# A minibinder against a GH18 domain-containing protein

## The starting design and its target

The starting design is a 67-residue minibinder that lays two strands and a helix against a GH18 domain-containing protein from Pentapetalae. The target sequence may represent a single domain of that protein. All structures and effects on binding described here are computed, and none has been measured.

Target sequence: MLRGKKVYLTAAPQCPLPDAWIGDALTTGLFDYVWVQFYNNPPCQYNPSNAVSFEDAWKQWTSAIPADKIFLGLPAAPQAAGSGFVPASELTSTVLPTIKGSSKYGGVMLWSKYYDDLDHYSASIKSHV

Starting design: MIIEEDVERISTYLYYIDEPSPYPNVLVVNIISDDKEEIEEAKKIVKKLGKKLGFKYIYLHIVLPPN

A model of the two together, with the target as the first chain:
Amino acid sequence: MLRGKKVYLTAAPQCPLPDAWIGDALTTGLFDYVWVQFYNNPPCQYNPSNAVSFEDAWKQWTSAIPADKIFLGLPAAPQAAGSGFVPASELTSTVLPTIKGSSKYGGVMLWSKYYDDLDHYSASIKSHV
Amino acid sequence: MIIEEDVERISTYLYYIDEPSPYPNVLVVNIISDDKEEIEEAKKIVKKLGKKLGFKYIYLHIVLPPN
Repeated sequence: MLRGKKVYLTAAPQCPLPDAWIGDALTTGLFDYVWVQFYNNPPCQYNPSNAVSFEDAWKQWTSAIPADKIFLGLPAAPQAAGSGFVPASELTSTVLPTIKGSSKYGGVMLWSKYYDDLDHYSASIKSHV
Repeated sequence: MIIEEDVERISTYLYYIDEPSPYPNVLVVNIISDDKEEIEEAKKIVKKLGKKLGFKYIYLHIVLPPN
């Protein structure tokens, strides 16, 4: 997929749909990847006590947005966001298996390299992404 | 309109964003390519989109794919 194009465009909306700020841009079909921020937004982020809200939001993004791939955007450390951090073991054992089957699943996006450097979150999840 | 950019190289399956919380009217776009001419054309397209849709801020992240 990546090798078939010289350039890819991405945007990183917050997970409530429609996105209040860039929703009009997202519907243009210009973006190849959409890196959805599934954090700081309890109605659509992953919650271990009620995963249905996240699963519904993921389905909405993958069905409604004209992009090739949708990415699961997450905080790389608990301190990186006010809510929505998913421990690496829970991400790899529970969350990723529910979405990797989607044809539009593109991978994981992390907020941010600074926080990832603190706890090496990416190294813990890389083989399961 | 304010335009900022940076460049980084990543793995294929893990991407980073560095803007933690967009302000209103902020457009964050990543341009994934190692072709300098295509990157410049993509920047022009994104700048036109930002003007058309009324964004005040555009952050351009130039993302170099894995070697």

The binder's second strand pairs with the target backbone at Leu110. From this strand, Tyr15 rests on target Trp35 and Phe71, Tyr16 reaches target Lys113 and Asp116, and Ile17 sits among target Ala12, Trp35, Gln37, Met109 and Trp111. The third strand pairs with target Tyr8 and Thr10, while the first helix covers target Leu9, Leu30 and Phe31. Each design is made from the current lead, initially the starting design, and compared with it.

## The second and third strands and adjoining loops

The first design has serine in place of Leu14, methionine in place of Tyr15 and tyrosine in place of Pro20. Leu14 lies against target Val108 and Ser122, Tyr15 against target Trp35 and Phe71, and Pro20 grazes target Gln37 and Trp111. This variant is predicted to bind about as well as the current lead and is not kept. Ser14 forms a backbone hydrogen bond with target Val108, Met15 moves to target Ser122, Ile125, Lys126 and Val129, and Tyr20 only brushes target Trp111. Binder Tyr16 leaves its own site for the aromatic patch that Tyr15 vacates, so the strand appears to slip, perhaps compensating for the lost ring.

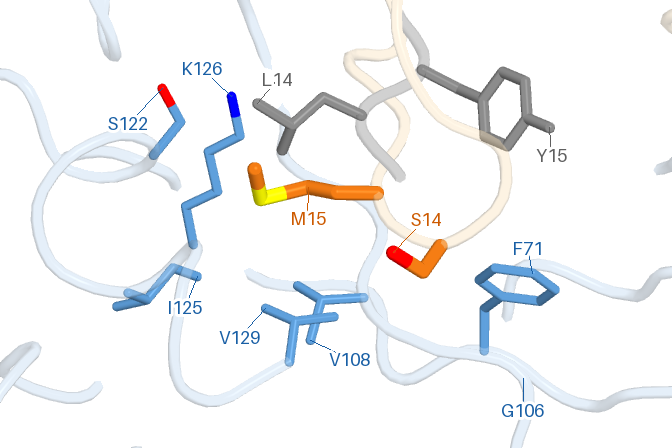
Methionine in place of Tyr15 and serine in place of Leu14 near target Phe71, Val108, Ser122 and Ile125, with the old binder overlaid on the new pose (old side chains gray, new ones orange, target residues blue). In every panel, a dashed line is a polar contact in that particular model; the discussion ignores those that don't recur across predictions.

Here proline in place of Tyr13 is examined, at a loop position that just reaches target Phe71 and Val129. Predicted binding is essentially unaffected, and the lead stands. Pro13 makes no lasting contact, and binder Ile17 loses target Ala12. The tyrosine seems to contribute little in this pose.

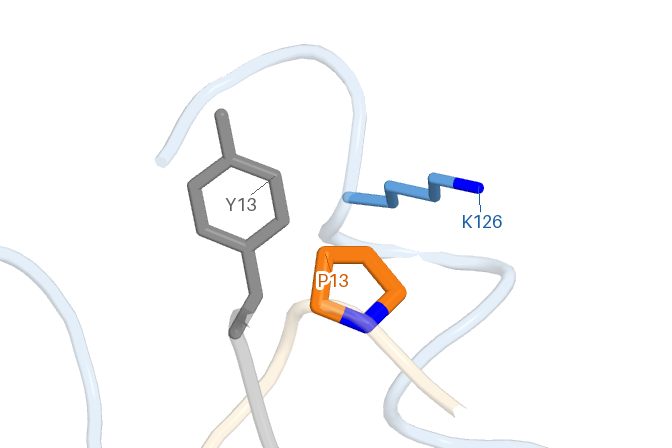
Proline in place of Tyr13 near target Lys126, with the old binder overlaid on the new pose.

The next design combines tryptophan in place of Asp18, glutamate in place of Val29 and glutamate in place of Ser33. Asp18 skims target Trp111, Ser112 and Lys113, Val29 rests on target Phe31, and Ser33 touches target Val7 and hydrogen-bonds to the backbone of Lys6. The variant loses predicted affinity and is dropped. It has no reliably modelled pose. A charge against the Phe31 ring is a plausible cost, but the changes cannot be separated.

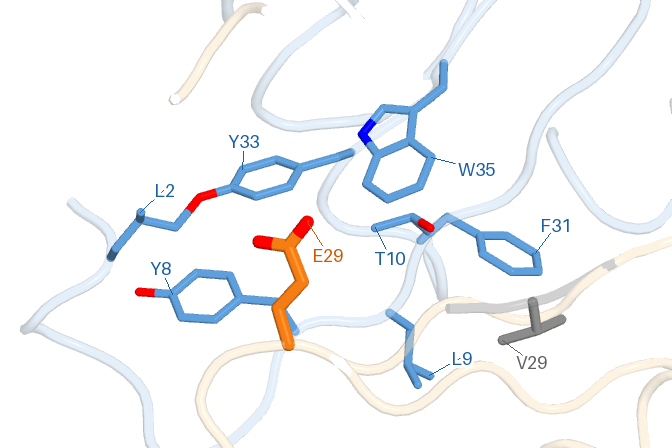
Glutamate in place of Val29 near target Leu9, Thr10 and Phe31, with the variant overlaid on the earlier pose.

Glutamine in place of Tyr13 again replaces the ring lying at the fringe of target Phe71 and Val129. This variant is expected to bind about as well as the current lead, which is retained. Gln13 finds no steady partner, although binder Tyr15 adds target Tyr33. As with proline, there appears to be little to lose here.

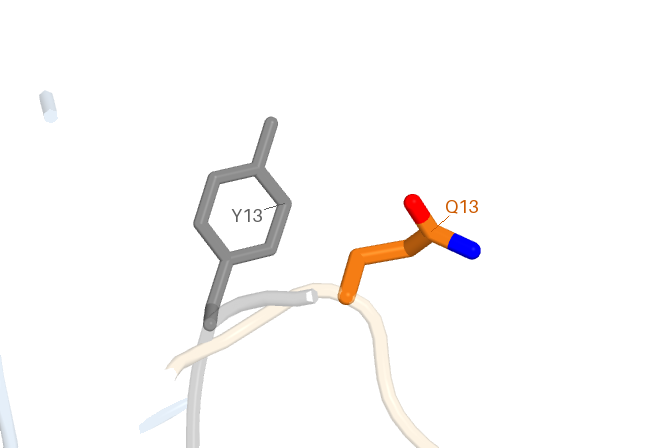
Glutamine in place of Tyr13, with the old binder overlaid on the new pose and no target residue close enough to draw.

Tyrosine in place of Asp18 puts a ring in the loop that skims target Trp111, Ser112 and Lys113. Computationally, this binder performs comparably to the current lead, and the change is not kept. Tyr18 settles against target Lys113. Elsewhere, binder Leu49 exchanges target Phe31 for Thr28 and binder Ile45 loses target Leu30, so gains and losses may cancel.

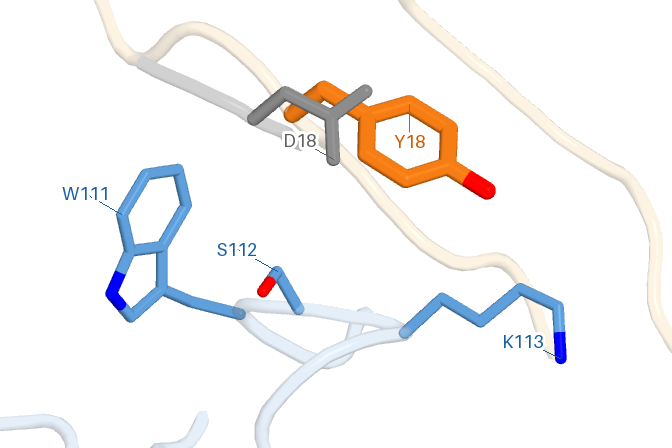
Tyrosine in place of Asp18 beside target Trp111, Ser112 and Lys113.

Glutamate in place of Ser11 alters a loop residue with no steady target contact. The variant is predicted to bind far better, and it becomes the current lead. Glu11 has no steady contact either, but binder Tyr13 now lies on target Met1 and Leu2, and binder Tyr15 adds target Tyr33. The benefit seems indirect, perhaps arising from how the loop presents these rings.

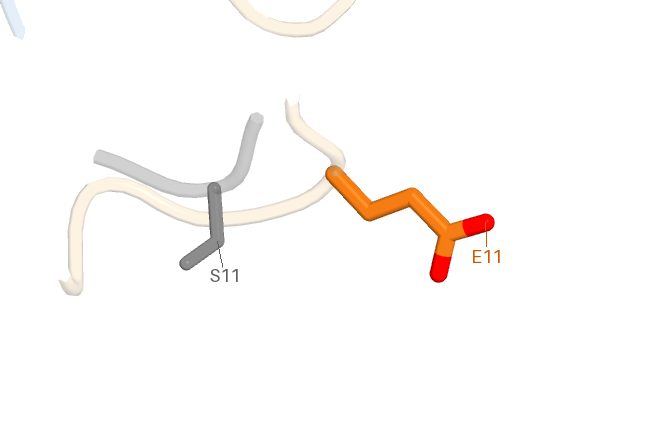
Glutamate in place of Ser11, with the old binder overlaid on the new pose and no target residue close enough to draw.

## The interface rim and the fourth strand

Here glutamate in place of Asp18, aspartate in place of Pro24 and alanine in place of Glu38 are examined together. In the current lead, Asp18 hydrogen-bonds to the backbone of target Lys113, Pro24 rests on target Trp21, and Glu38, in the first helix, meets target Lys6 and Val7. Predicted binding is enhanced, and all three changes are carried forward. Each new residue keeps its predecessor's partners, so the contacts neither explain the gain nor single out a change.

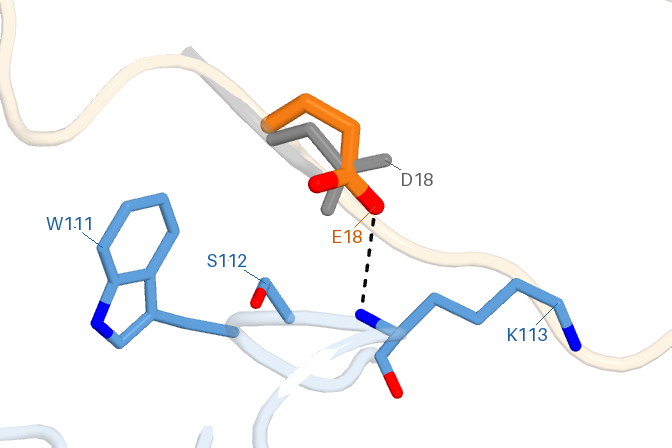
Glutamate in place of Asp18 beside target Trp111, Ser112 and Lys113.

Glutamine in place of Pro22 removes a loop residue that nestles against target Pro13, Gln14 and Trp21. The variant loses predicted affinity and is set aside. Gln22 only brushes target Gln14 and Trp21. Binder Ser21 gains hydrogen bonds to target Ala12 and Gln37, while binder Ile17 loses target Gln37. The rigid proline ring probably both shapes the loop and suits the tryptophan surface.

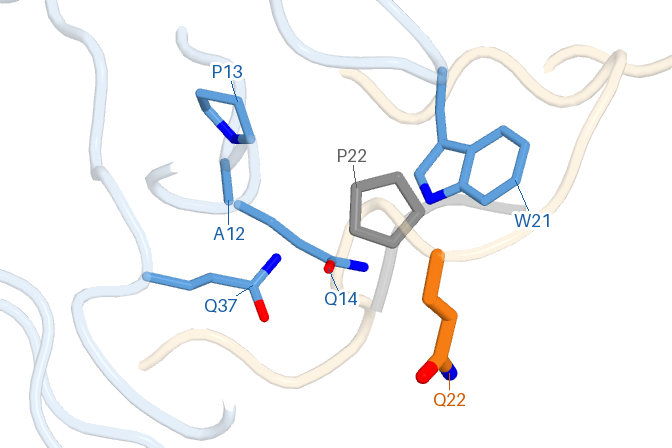
Glutamine in place of Pro22 near target Pro13, Gln14 and Trp21.

Phenylalanine in place of His61 changes a fourth-strand residue with no lasting target contact. This variant is expected to bind far less avidly than the current lead and is discarded. Phe61 also stays clear of the target, yet binder Tyr13 and Tyr15 form backbone hydrogen bonds with target Val108, and binder Ile17 loses target Ala12 and Gln37. Altered packing within the binder may displace the second strand.

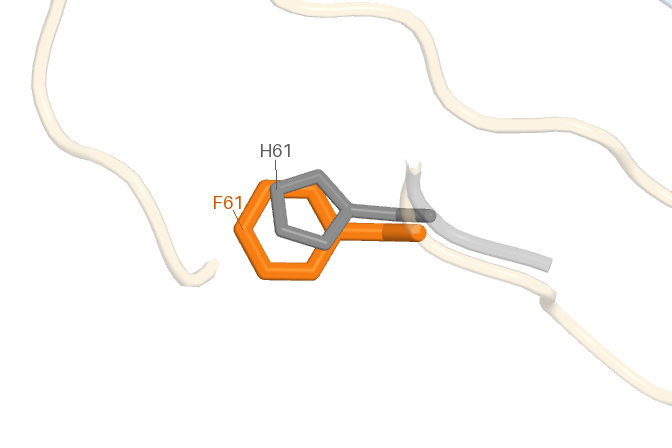
Phenylalanine in place of His61, with no target residue close enough to draw.

## Around target Trp35 and Leu110

Methionine in place of Ile17 alters the residue seated among target Ala12, Trp35, Gln37, Met109 and Trp111. Computationally, this binder compares very unfavorably with the current lead and is not kept. Met17 preserves the backbone bond to target Leu110 and most neighbors, but loses target Trp35. Branched isoleucine, which favors strands, probably fills this site better than a flexible, unbranched chain.

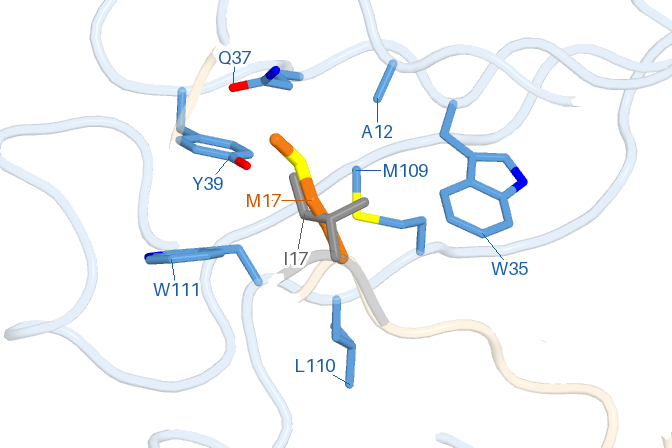
Methionine in place of Ile17 among target Ala12, Trp35, Gln37, Met109 and Trp111.

Another design carries leucine in place of Tyr15, tyrosine in place of Ile17 and glutamate in place of Pro20. Tyr15 covers target Tyr33, Trp35 and Phe71, Ile17 fills the site beside target Trp35 and Met109, and Pro20 now rests on target Trp111. The variant is predicted to bind far worse, and the lead stands. No dependable pose emerges. Crowding at position 17 and the loss of ring contacts on either side could each contribute.

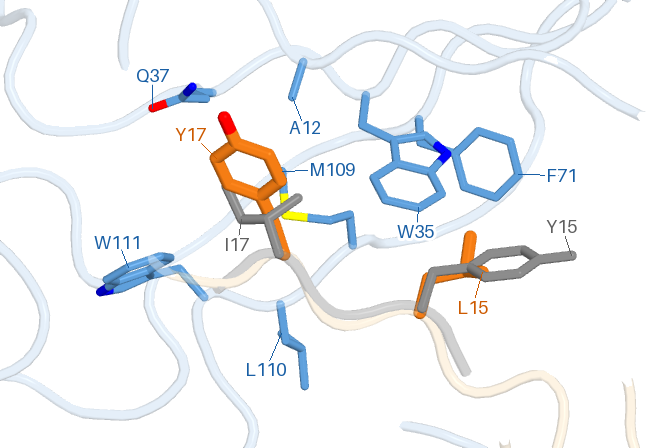
Tyrosine in place of Ile17 and leucine in place of Tyr15 near target Trp35, Phe71, Met109 and Trp111.

Here methionine in place of Asn30 is examined. This third-strand asparagine touches target Thr10 and Trp35 and hydrogen-bonds to Thr10 through both backbone and side chain. Predicted binding is greatly diminished, and the change is dropped. Met30 keeps the backbone bonds and the Trp35 contact but loses the side-chain bond and close fit to Thr10. The threonine hydroxyl probably needs a polar partner, which methionine cannot supply.

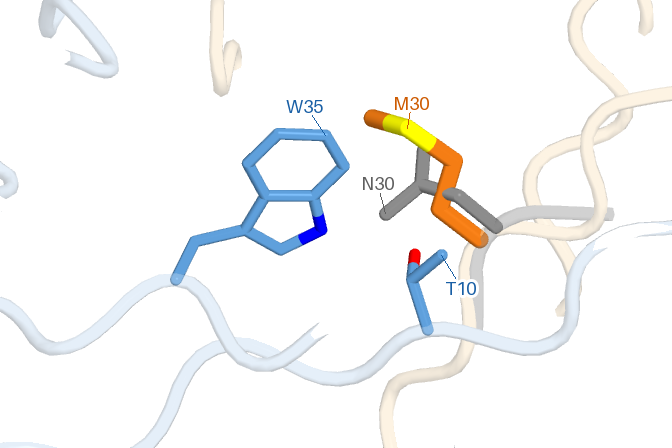
Methionine in place of Asn30 beside target Thr10 and Trp35.

## Along the target's N-terminal region

Methionine in place of Leu27, valine in place of Ala42 and tyrosine in place of Pro65 enter together. Leu27 grazes target Ile22, Ala42 grazes target Val7 and Leu9, and Pro65 lies on target Leu2. The variant loses much of its predicted affinity and is discarded. All three new side chains sit against those same partners, but binder Tyr13 loses target Leu2, Leu14 loses target Leu110, and Tyr15 loses target Tyr33. The added bulk may unseat neighboring contacts, though no single change can be blamed.

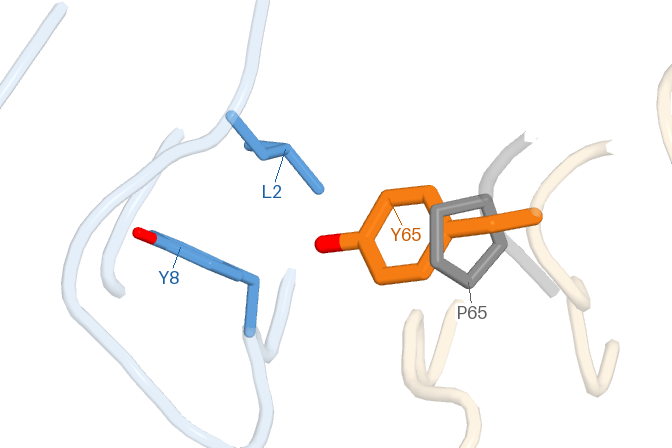
Tyrosine in place of Pro65 beside target Leu2 and Tyr8.

The next design has tryptophan in place of Ile17, arginine in place of Ser33 and glycine in place of Ala38. Ile17 occupies its site by target Trp35 and Met109, while Ser33 and Ala38 both meet target Lys6 and Val7. This variant is expected to bind far less avidly than the current lead, which remains. Its pose is too uncertain to assign contacts. Tryptophan may be too large, arginine may repel target Lys6, and glycine may loosen the helix.

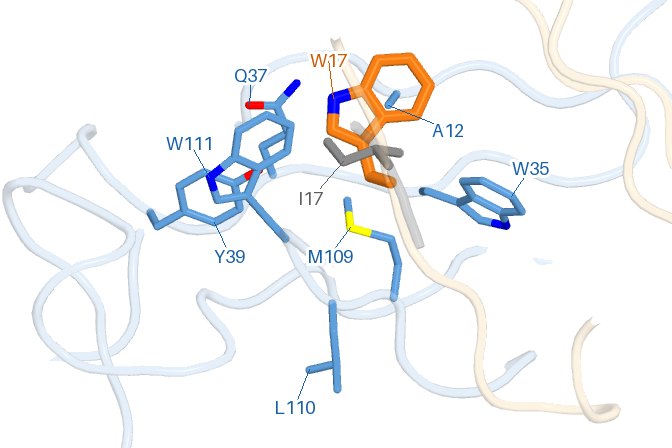
Tryptophan in place of Ile17 near target Ala12, Trp35, Gln37, Met109 and Trp111.

## The second strand and its flanking loops

Lysine in place of Tyr16 removes a ring that lies against target Leu110, Ser112 and Lys113 and hydrogen-bonds to Asp116. Computationally, this binder fares far worse than the current lead and is set aside. Lys16 only skims target Met109 and Leu110, with no salt bridge to Asp116. Binder Tyr15 abandons its aromatic patch for target Leu110 and Lys113, suggesting that Tyr16 helps hold the strand in register.

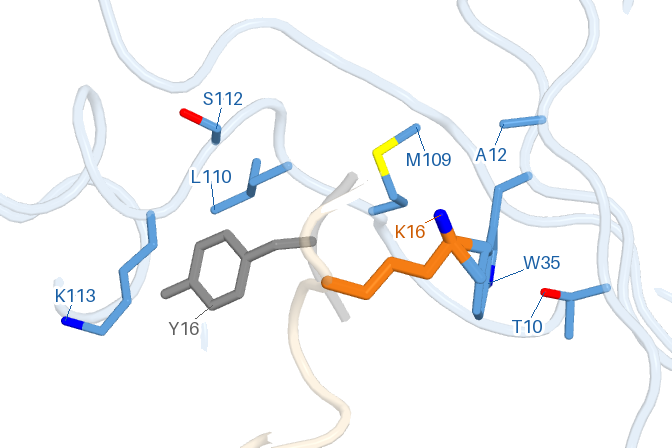
Lysine in place of Tyr16 near target Met109, Leu110, Ser112 and Lys113.

Lysine in place of Tyr23 alters a loop residue in glancing contact with target Trp21. The variant is predicted to bind better, and it becomes the current lead. Lys23 touches that tryptophan just as lightly, and binder Leu14 loses target Leu110. The contacts do not account for the gain.

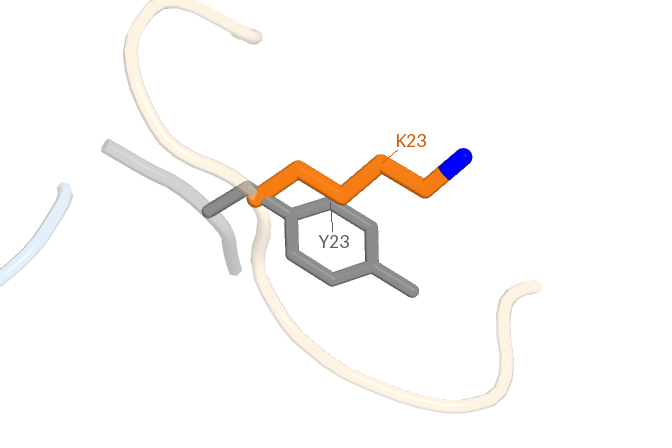
Lysine in place of Tyr23, with no target residue close enough to draw.

Here proline in place of Tyr13 is examined again, with the tyrosine now lying on target Met1 and Leu2. Predicted binding is greatly diminished, and the change is not kept. Pro13 only grazes target Phe71, Gly106, Gly107, Val108 and Val129. Binder Pro22 loses target Gln14 and Trp21, and binder Pro65 loses target Leu2. A change tolerated in the starting design is probably costly now because the ring has acquired partners, which first appear with Glu11.

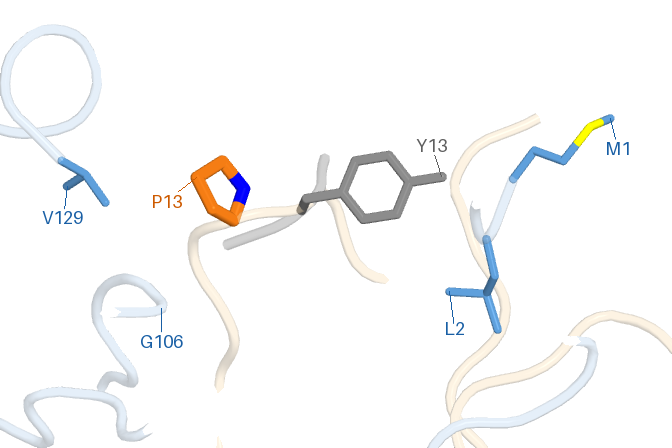
Proline in place of Tyr13 near target Met1, Leu2, Gly106 and Val129.

## The resulting complex

The best design overall carries glutamate in place of Ser11, glutamate in place of Asp18, lysine in place of Tyr23, aspartate in place of Pro24 and alanine in place of Glu38. It is predicted to bind far better than the starting design, and its interface is modelled with confidence.

Final design: MIIEEDVERIETYLYYIEEPSPKDNVLVVNIISDDKEAIEEAKKIVKKLGKKLGFKYIYLHIVLPPN

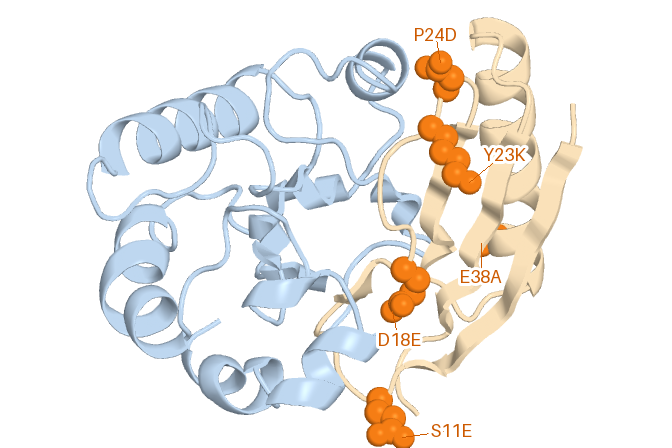
The whole final complex, with the target pale blue, the binder pale orange and the side chains that differ from the start shown as orange spheres.

## What the target wants from a binder

The predictions favor two binder strands paired with the target backbone, one at Leu110 and the other at Tyr8 and Thr10. On the binder, position 17 suits branched, nonpolar isoleucine beside target Trp35, position 16 a tyrosine that reaches target Asp116, and position 30 a small polar amide facing target Thr10. An aromatic ring covers target Tyr33, Trp35 and Phe71 in the lead, supplied by Tyr15, although that residue is never changed alone. Pro22 is favored against target Trp21, as is Tyr13 once it lies on target Met1 and Leu2. Nonpolar side chains of the third strand and first helix cover target Leu9, Leu30 and Phe31 throughout the successive leads.

The predicted gains come from the periphery, notably Glu11 and Lys23, and jointly Glu18, Asp24 and Ala38. The predictions argue against methionine at binder position 17 or 30, lysine at 16, glutamine at 22, proline at an engaged position 13, and phenylalanine at 61, even though that position makes no steady target contact. Large aromatics at 17 and a charge at 29 are also suspect, but appear only alongside other changes.